The target is a bacterial antibiotic biosynthesis monooxygenase.

Target sequence: MYVTCVHVHVKPDRIEEFRQASILNHKESIQEPGNQRFDILQSKDDSSLFLLYEAYESEAAAAAHKSTAHYLKWRETVADWMAEPRKGVPYESVAP

Starting minibinder sequence: QSLEELAREFGLTLSDLEPEQREILERWLRYMPPAEAEEEIRAALAGVREPKRARERASGGSSSQQQ

The two are predicted to dock like this:
């Protein structure tokens, strides 16, 4: 399983808007071929910090996500709301 | 650099992109800072190319090399 953890720091005045845009992206992302999980996580310690836990069957399926209209729309929508550049860190799942 | 030129770097043409994909990516080239636009567009094009390559390997693999 190919996993990407995307660390996002959102501007304080855009947190709710980011939550809503990311829920829409989640709804479409979980329908993608090869998607296993697409979790939108918000830090309990700092509400401006999010983690997108994106799990796919393969690296090719994970790459295909970035070509989807719902990803492209999300990326365009949230671009101005970032307090700093988002950071995607790839992992290979050990368990599950 | 144009969307067509970037697509060619990935062995793609504009016809490999869905109309909505093309519209969004061209908007990024027009309104996003050039270095950022190119980075994001390359990620999208890799997303088109990788599944296409995987399908081609699966359908045209070792068995297709036999006489």
């Amino acid at each position: 399983m190919y996993v990407t953890c995307v660390h996002v720091h959102v501007k304080p005045d855009r947190i709710e808007e980011f939550r809503q845009a990311s829920i829409l992206n989640h709804k479409e992302s979980i329908q993608e071929p090869g998607n296993q999980r697409f979790d939108i996580l918000q830090s309990k310690d700092d509400s401006s910090l999010f983690l997108l836990y994106e799990a796919y069957e393969s690296e090719a399926a994970a790459a295909a996500h970035k070509s989807t209209a719902h990803y492209l729309k999300w990326r365009e929508t949230v671009a101005d709301w970032m307090a700093e550049p988002r950071k995607g860190v790839p992992y290979e799942s050990v368990a599950p | 650099q144009s969307l067509e030129e970037l697509a060619r770097e990935f062995g793609l043409t504009l016809s490999d992109l869905e109309p909505e994909q093309r519209e969004i990516l061209e908007r990024w080239l027009r309104y996003m800072p050039p270095a950022e636009a190119e980075e994001e567009i390359r990620a999208a094009l890799a997303g088109v190319r990788e599944p296409k390559r995987a399908r081609e390997r699966a359908s045209g693999g070792s068995s297709s090399q036999q006489q």

All structures and outcomes described here are computed predictions, plausible but untested by experiment.

## Variant 1

Gln21→Leu, made in the starting binder as the initial template, is strongly disfavored by the calculation. In helix 2, Gln21 hydrogen-bonds to the backbone of target Ser67 and lies against target Leu72. Leucine could offer nonpolar contact but cannot form that bond, which may explain why the model finds no reliable binding mode.

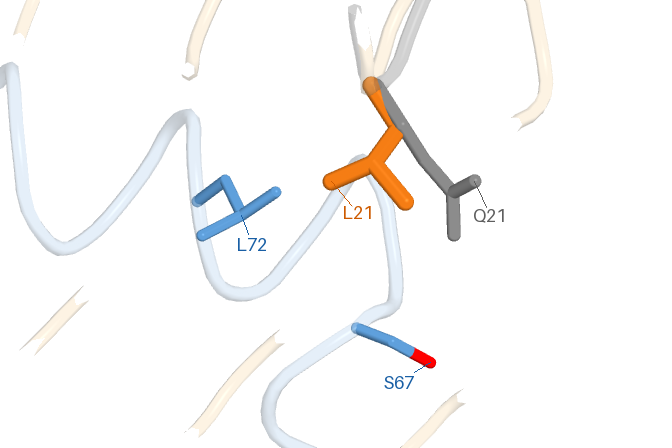
Gln21→Leu beside target Ser67 and Leu72, with the old side chain in gray, the new one in orange and target residues in blue. Throughout, dashed lines are the polar contacts of just the one model drawn; only those that persist from model to model count as bonds in the text.

## Variant 2

With Ile24→Tyr + Leu25→Phe, predicted affinity is much lower than for the template. Both original helix 2 side chains rest on target Leu72, whereas the variant cannot be placed with confidence. Two aromatic rings may be too bulky for this space, although their effects are not separated here.

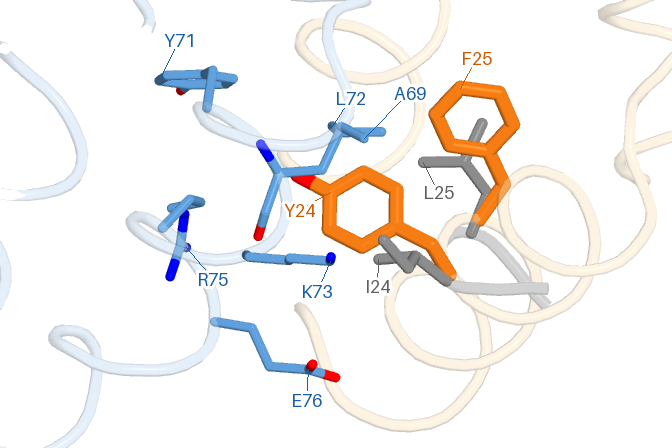
Ile24→Tyr + Leu25→Phe superposed on the template pose, with target Ala69, Tyr71, Leu72, Lys73, Arg75 and Glu76.

## Variant 3

Glu20→Gln + Ala54→Val lowers predicted affinity. Binder Glu20, in helix 2, contacts target Ala69 and forms a salt bridge with target Lys73, while binder Ala54, in helix 3, has no lasting contact. The variant's docking is uncertain. Glutamine may give up the charge pair without adding useful packing, but valine could also contribute.

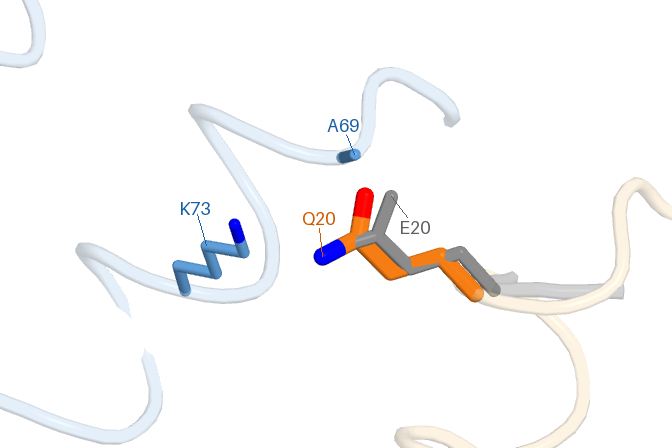
Glu20→Gln with target Ala69 and Lys73.

## Variant 4

The pair Glu20→Tyr + Ile24→Gly is heavily disfavored, and no dependable complex emerges. Tyrosine cannot keep the salt bridge to target Lys73, and glycine removes the side chain that covers target Leu72. Glycine also tends to destabilize helices, making it a plausible, though unisolated, cause.

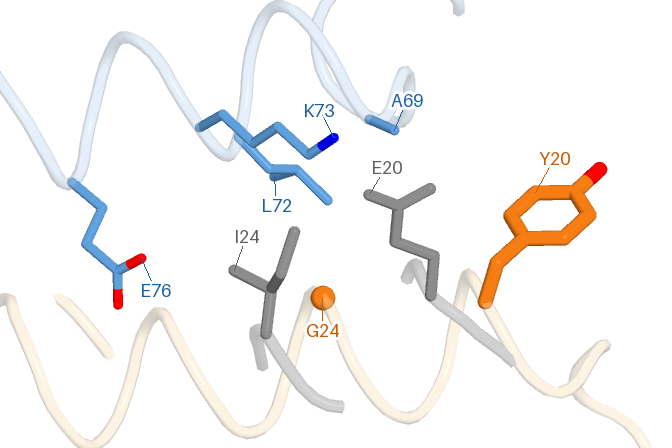
Glu20→Tyr + Ile24→Gly overlaid on the template pose, near target Ala69, Leu72, Lys73 and Glu76.

## Variant 5

For Ala58→Arg, predicted affinity is lower. Neither side chain at this helix 3 position makes a persistent contact with the target. Elsewhere, binder Glu40 loses its salt bridge to target Arg86. That loss may account for the decline, but the contacts do not show how the distant replacement brings it about.

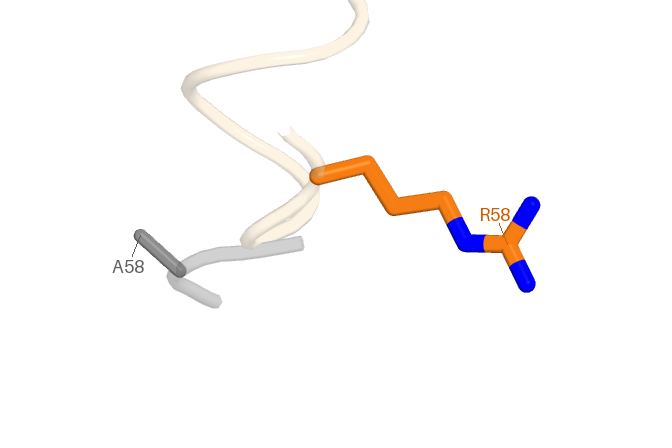
Ala58→Arg with the template superposed on the variant's pose and no target residue near enough to draw.

## Variant 6

Glu36→Lys + Val48→Leu gives much lower predicted affinity and an ill-defined complex. In helix 3 of the template, Glu36 pairs with target Arg75, and Val48 only grazes target Ser67. Lysine would put a positive charge near the arginine, so repulsion is a reasonable explanation, with the share of the larger leucine unknown.

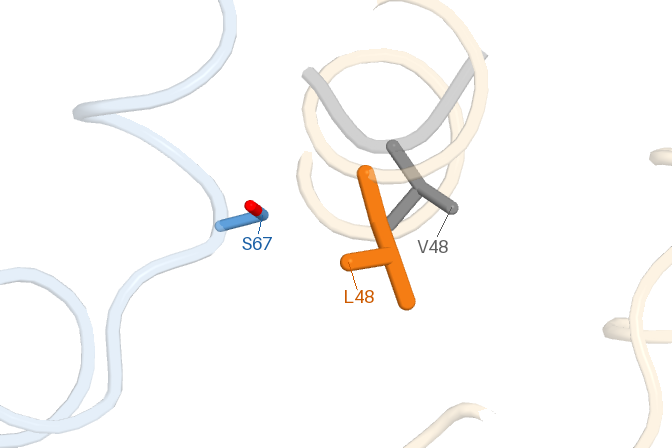
Val48→Leu next to target Ser67.

## Variant 7

The single replacement Met32→Arg is strongly disfavored by the calculation. Met32 sits in a binder loop, in marginal contact with target Arg75, and the variant has no convincing placement. So light a contact hardly explains the size of the loss, but a new positive charge beside the target's arginine might.

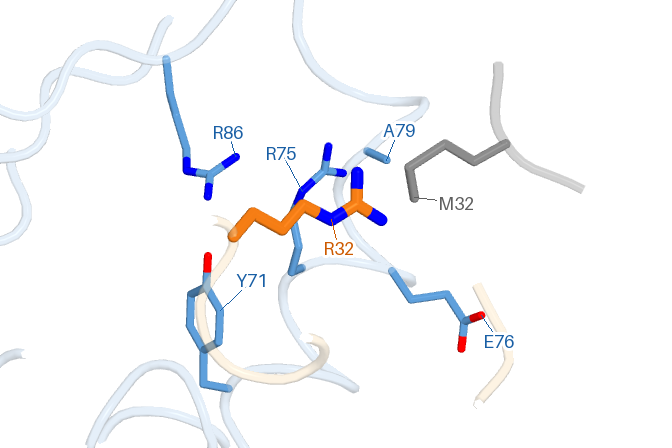
Met32→Arg modelled on the template pose, with target Tyr71, Arg75, Glu76, Ala79 and Arg86.

## Variant 8

After Trp28→Arg, predicted affinity falls sharply. From helix 2, Trp28 spreads across target Leu72, Arg75 and Glu76 and hydrogen-bonds to the last of these. With arginine, the binding mode is unresolved. Although arginine can donate hydrogen bonds, it lacks the broad nonpolar indole face that this patch appears to need.

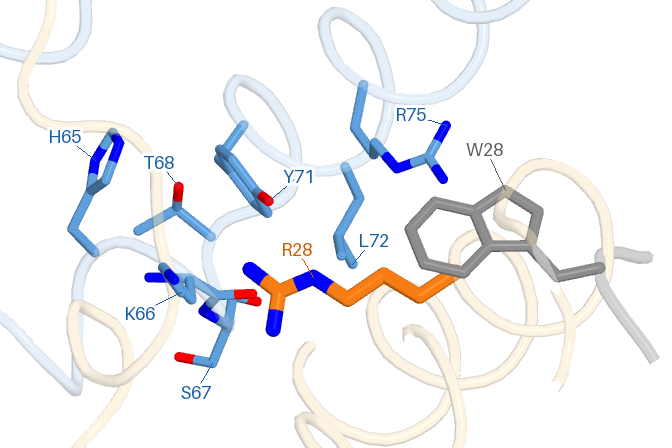
Trp28→Arg superposed on the template pose, among target residues including Ser67, Tyr71, Leu72 and Arg75.

## Variant 9

Trp28→Asn + Gly47→Asn is disfavored by a wide margin and yields no trustworthy docking. Asparagine is probably too small to replace tryptophan over target Leu72, Arg75 and Glu76. In helix 3, binder Gly47 skims target Ala63, Ala64 and Ser67, where an added side chain may not fit. Either replacement could be responsible.

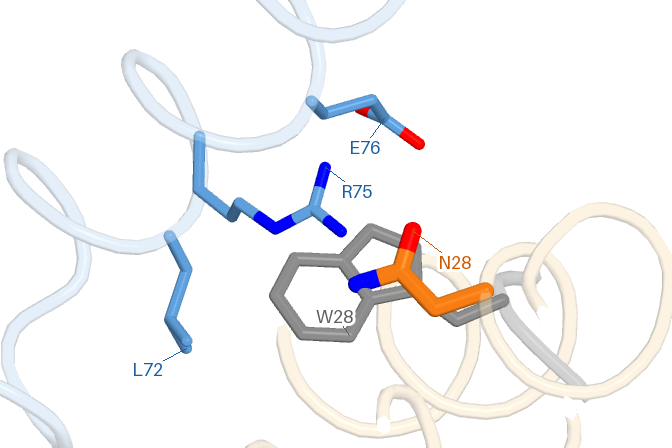
Trp28→Asn overlaid on the template pose, with target Leu72, Arg75 and Glu76.

## Variant 10

With Glu40→Leu, predicted affinity is far lower. Binder Glu40, in helix 3, lies along target Arg75 and forms salt bridges with both it and target Arg86. Leucine can pair with neither, and the model no longer settles on a complex. Nonpolar contact seems a poor substitute for a carboxylate at this basic site.

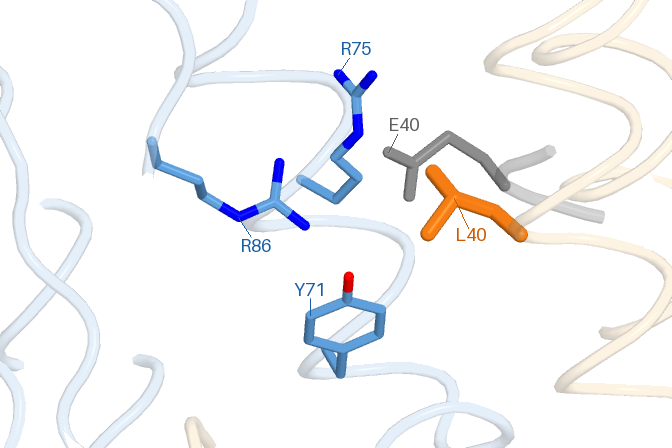
Glu40→Leu placed on the template pose, beside target Tyr71, Arg75 and Arg86.

## Variant 11

On its own, Leu25→Phe is disfavored by the calculation. Binder Leu25 contacts target Leu72, and the rigid ring may fit this space poorly, though the variant's placement is too uncertain to tell. The loss is smaller than in variant 2, suggesting that Ile24→Tyr adds a penalty there.

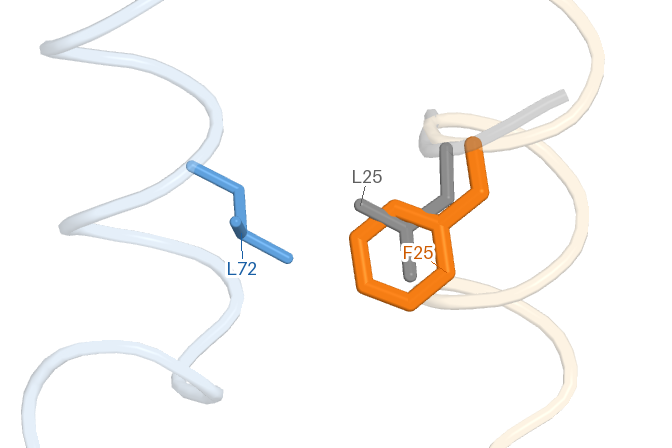
Leu25→Phe with target Leu72.

## Variant 12

Combining Glu20→Leu + Met32→Asp greatly lowers predicted affinity and leaves the docking in doubt. Leucine forfeits the salt bridge to target Lys73, while aspartate might seem suited to nearby target Arg75. Both charges have now appeared at binder position 32 in disfavored variants, so methionine may support the loop itself, although this pair does not isolate that effect.

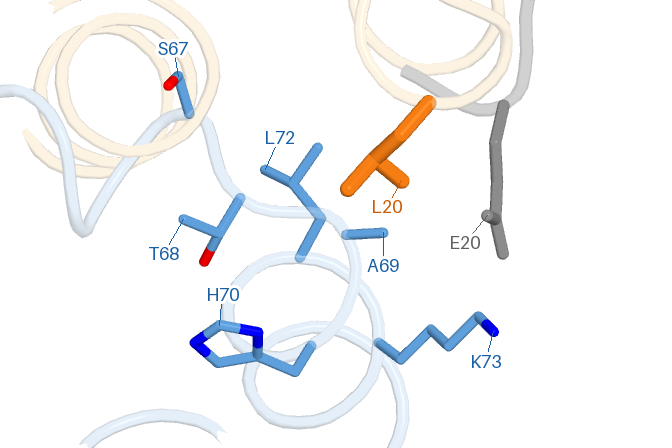
Glu20→Leu superposed on the template pose, with target Ser67, Thr68, Ala69, His70, Leu72 and Lys73.

## Variant 13

Glu20→Phe + Glu50→Ala is favored by the calculation and becomes the new template. Binder Phe20 gives up the salt bridge to target Lys73, keeps contact with target Ala69 and extends onto target Thr68 and Leu72. In helix 3, Ala50 still meets target Ala60 but, unlike Glu50, does not reach target Ala63. Binder Leu25 also loses its contact with target Leu72.

The ring's wider nonpolar coverage may outweigh these losses, and removing a charge from beside the target's alanines may help too. Neither replacement is tested alone, so the gain belongs to the pair.

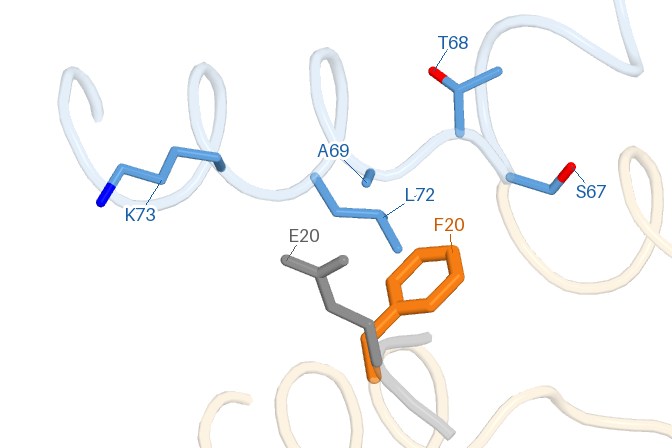
Glu20→Phe with target Ser67, Thr68, Ala69, Leu72 and Lys73.

## Variant 14

Glu40→Met + Ala44→Asn has much lower predicted affinity than the new template, with no well-defined binding mode. In this template, Glu40 hydrogen-bonds to target Tyr71 as well as bridging target Arg75 and Arg86, roles that methionine is unlikely to fill. Binder Ala44, a helical turn away, brushes target Lys66, Ser67 and Leu72, so asparagine may add crowding.

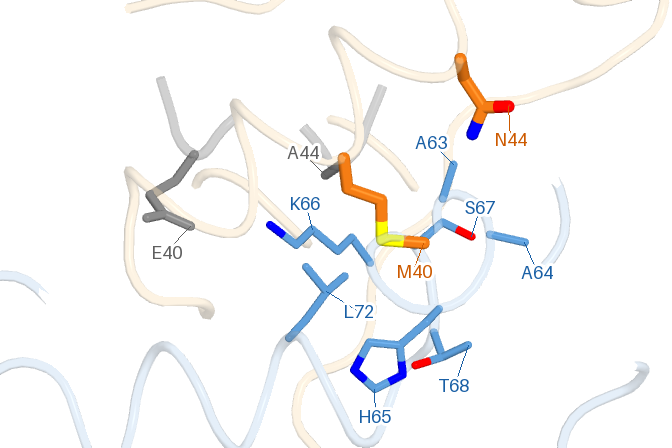
Glu40→Met + Ala44→Asn overlaid on the template pose, with target Ala63 through Thr68 and Leu72.

## Variant 15

The replacements Glu40→Pro + Val48→Ala are strongly disfavored, and the binder cannot be positioned reliably. Proline removes the carboxylate that engages target Tyr71, Arg75 and Arg86, and it may also kink helix 3. Alanine shortens a side chain that only just reaches target Ser67, presumably the lesser change.

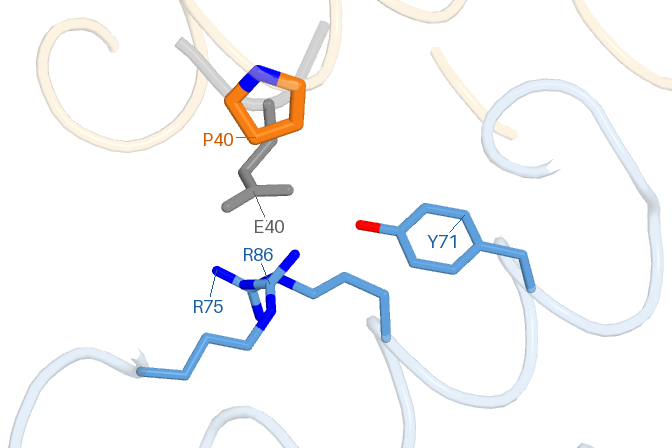
Glu40→Pro modelled on the template pose, near target Tyr71, Arg75 and Arg86.

## Variant 16

With Pro51→Ile, predicted affinity is much higher, and the replacement joins Phe20 and Ala50 in the template. Binder Pro51 contacts target Ala64 in the starting design but no longer does so consistently after variant 13. Ile51 restores that contact. Its branched nonpolar side chain probably suits the alanine's methyl group, and regaining a backbone amide hydrogen may also steady helix 3.

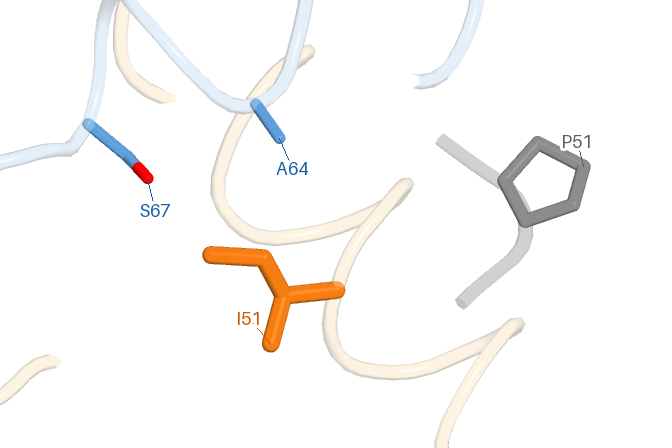
Pro51→Ile beside target Ala64 and Ser67, with the preceding binder superposed on the variant's pose.

## Variant 17

Arg27→Glu + Gly47→Glu is heavily disfavored relative to the updated template and gives no credible complex. Binder Arg27, in helix 2, forms a salt bridge with target Glu76, which glutamate would be expected to repel. At binder position 47, glutamate brings bulk and charge to the close approach to target Ala63, Ala64 and Ser67. Both effects may contribute.

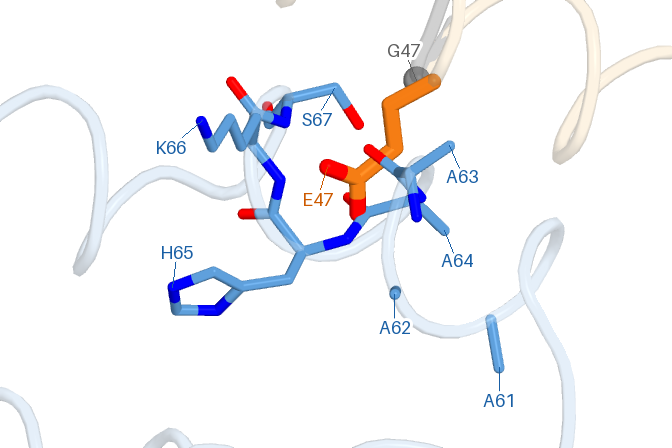
Gly47→Glu placed on the template pose, along target Ala61 through Ser67.

## Final design

The best design is variant 16, which carries Glu20→Phe + Glu50→Ala + Pro51→Ile. Its predicted affinity is much higher than that of the starting binder, and its interface is modelled with confidence.

Final sequence: QSLEELAREFGLTLSDLEPFQREILERWLRYMPPAEAEEEIRAALAGVRAIKRARERASGGSSSQQQ

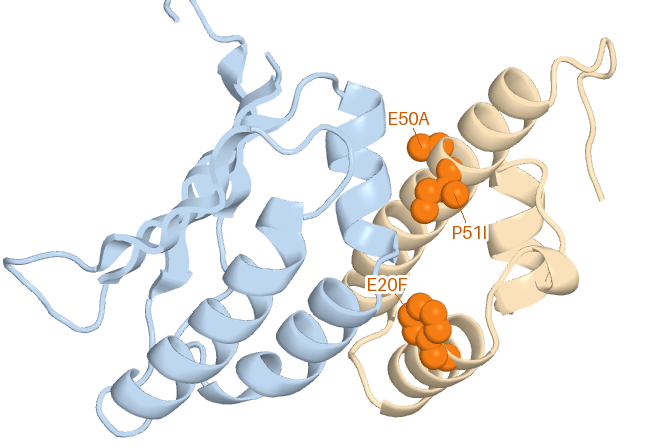
The whole final complex, with the target in pale blue, the binder in pale orange and side chains that differ from the start as orange spheres.

## What the predictions favor

Over the target's largely nonpolar surface, the predictions favor hydrophobic side chains of matching size. Binder Phe20 covers target Thr68, Ala69 and Leu72, while binder Ile24 and Trp28 converge on the same leucine. Binder Ala50 and Ile51 meet target Ala60 and Ala64, respectively, with isoleucine in place of proline giving the only gain traced to a single replacement.

Around this packing, they favor keeping specific polar partners. Acidic binder residues 36 and 40 pair with target Arg75, and Glu40 also engages target Tyr71 and Arg86. Binder Arg27 and Trp28 both bond to target Glu76, and the amide of binder Gln21 reaches the backbone of target Ser67. The salt bridge to target Lys73, by contrast, appears dispensable in the company of Phe20 and Ala50.

The calculations argue against trading the polar groups at binder positions 21 and 40 for hydrophobic ones, replacing Trp28, or placing an aromatic ring at position 25. They also discourage positive charge near target Arg75. With less certainty, because the evidence comes from paired replacements, they favor keeping position 24 aliphatic, position 27 basic and positions 44 and 47 small, and avoiding new glycine or proline in the binder's contacting helices.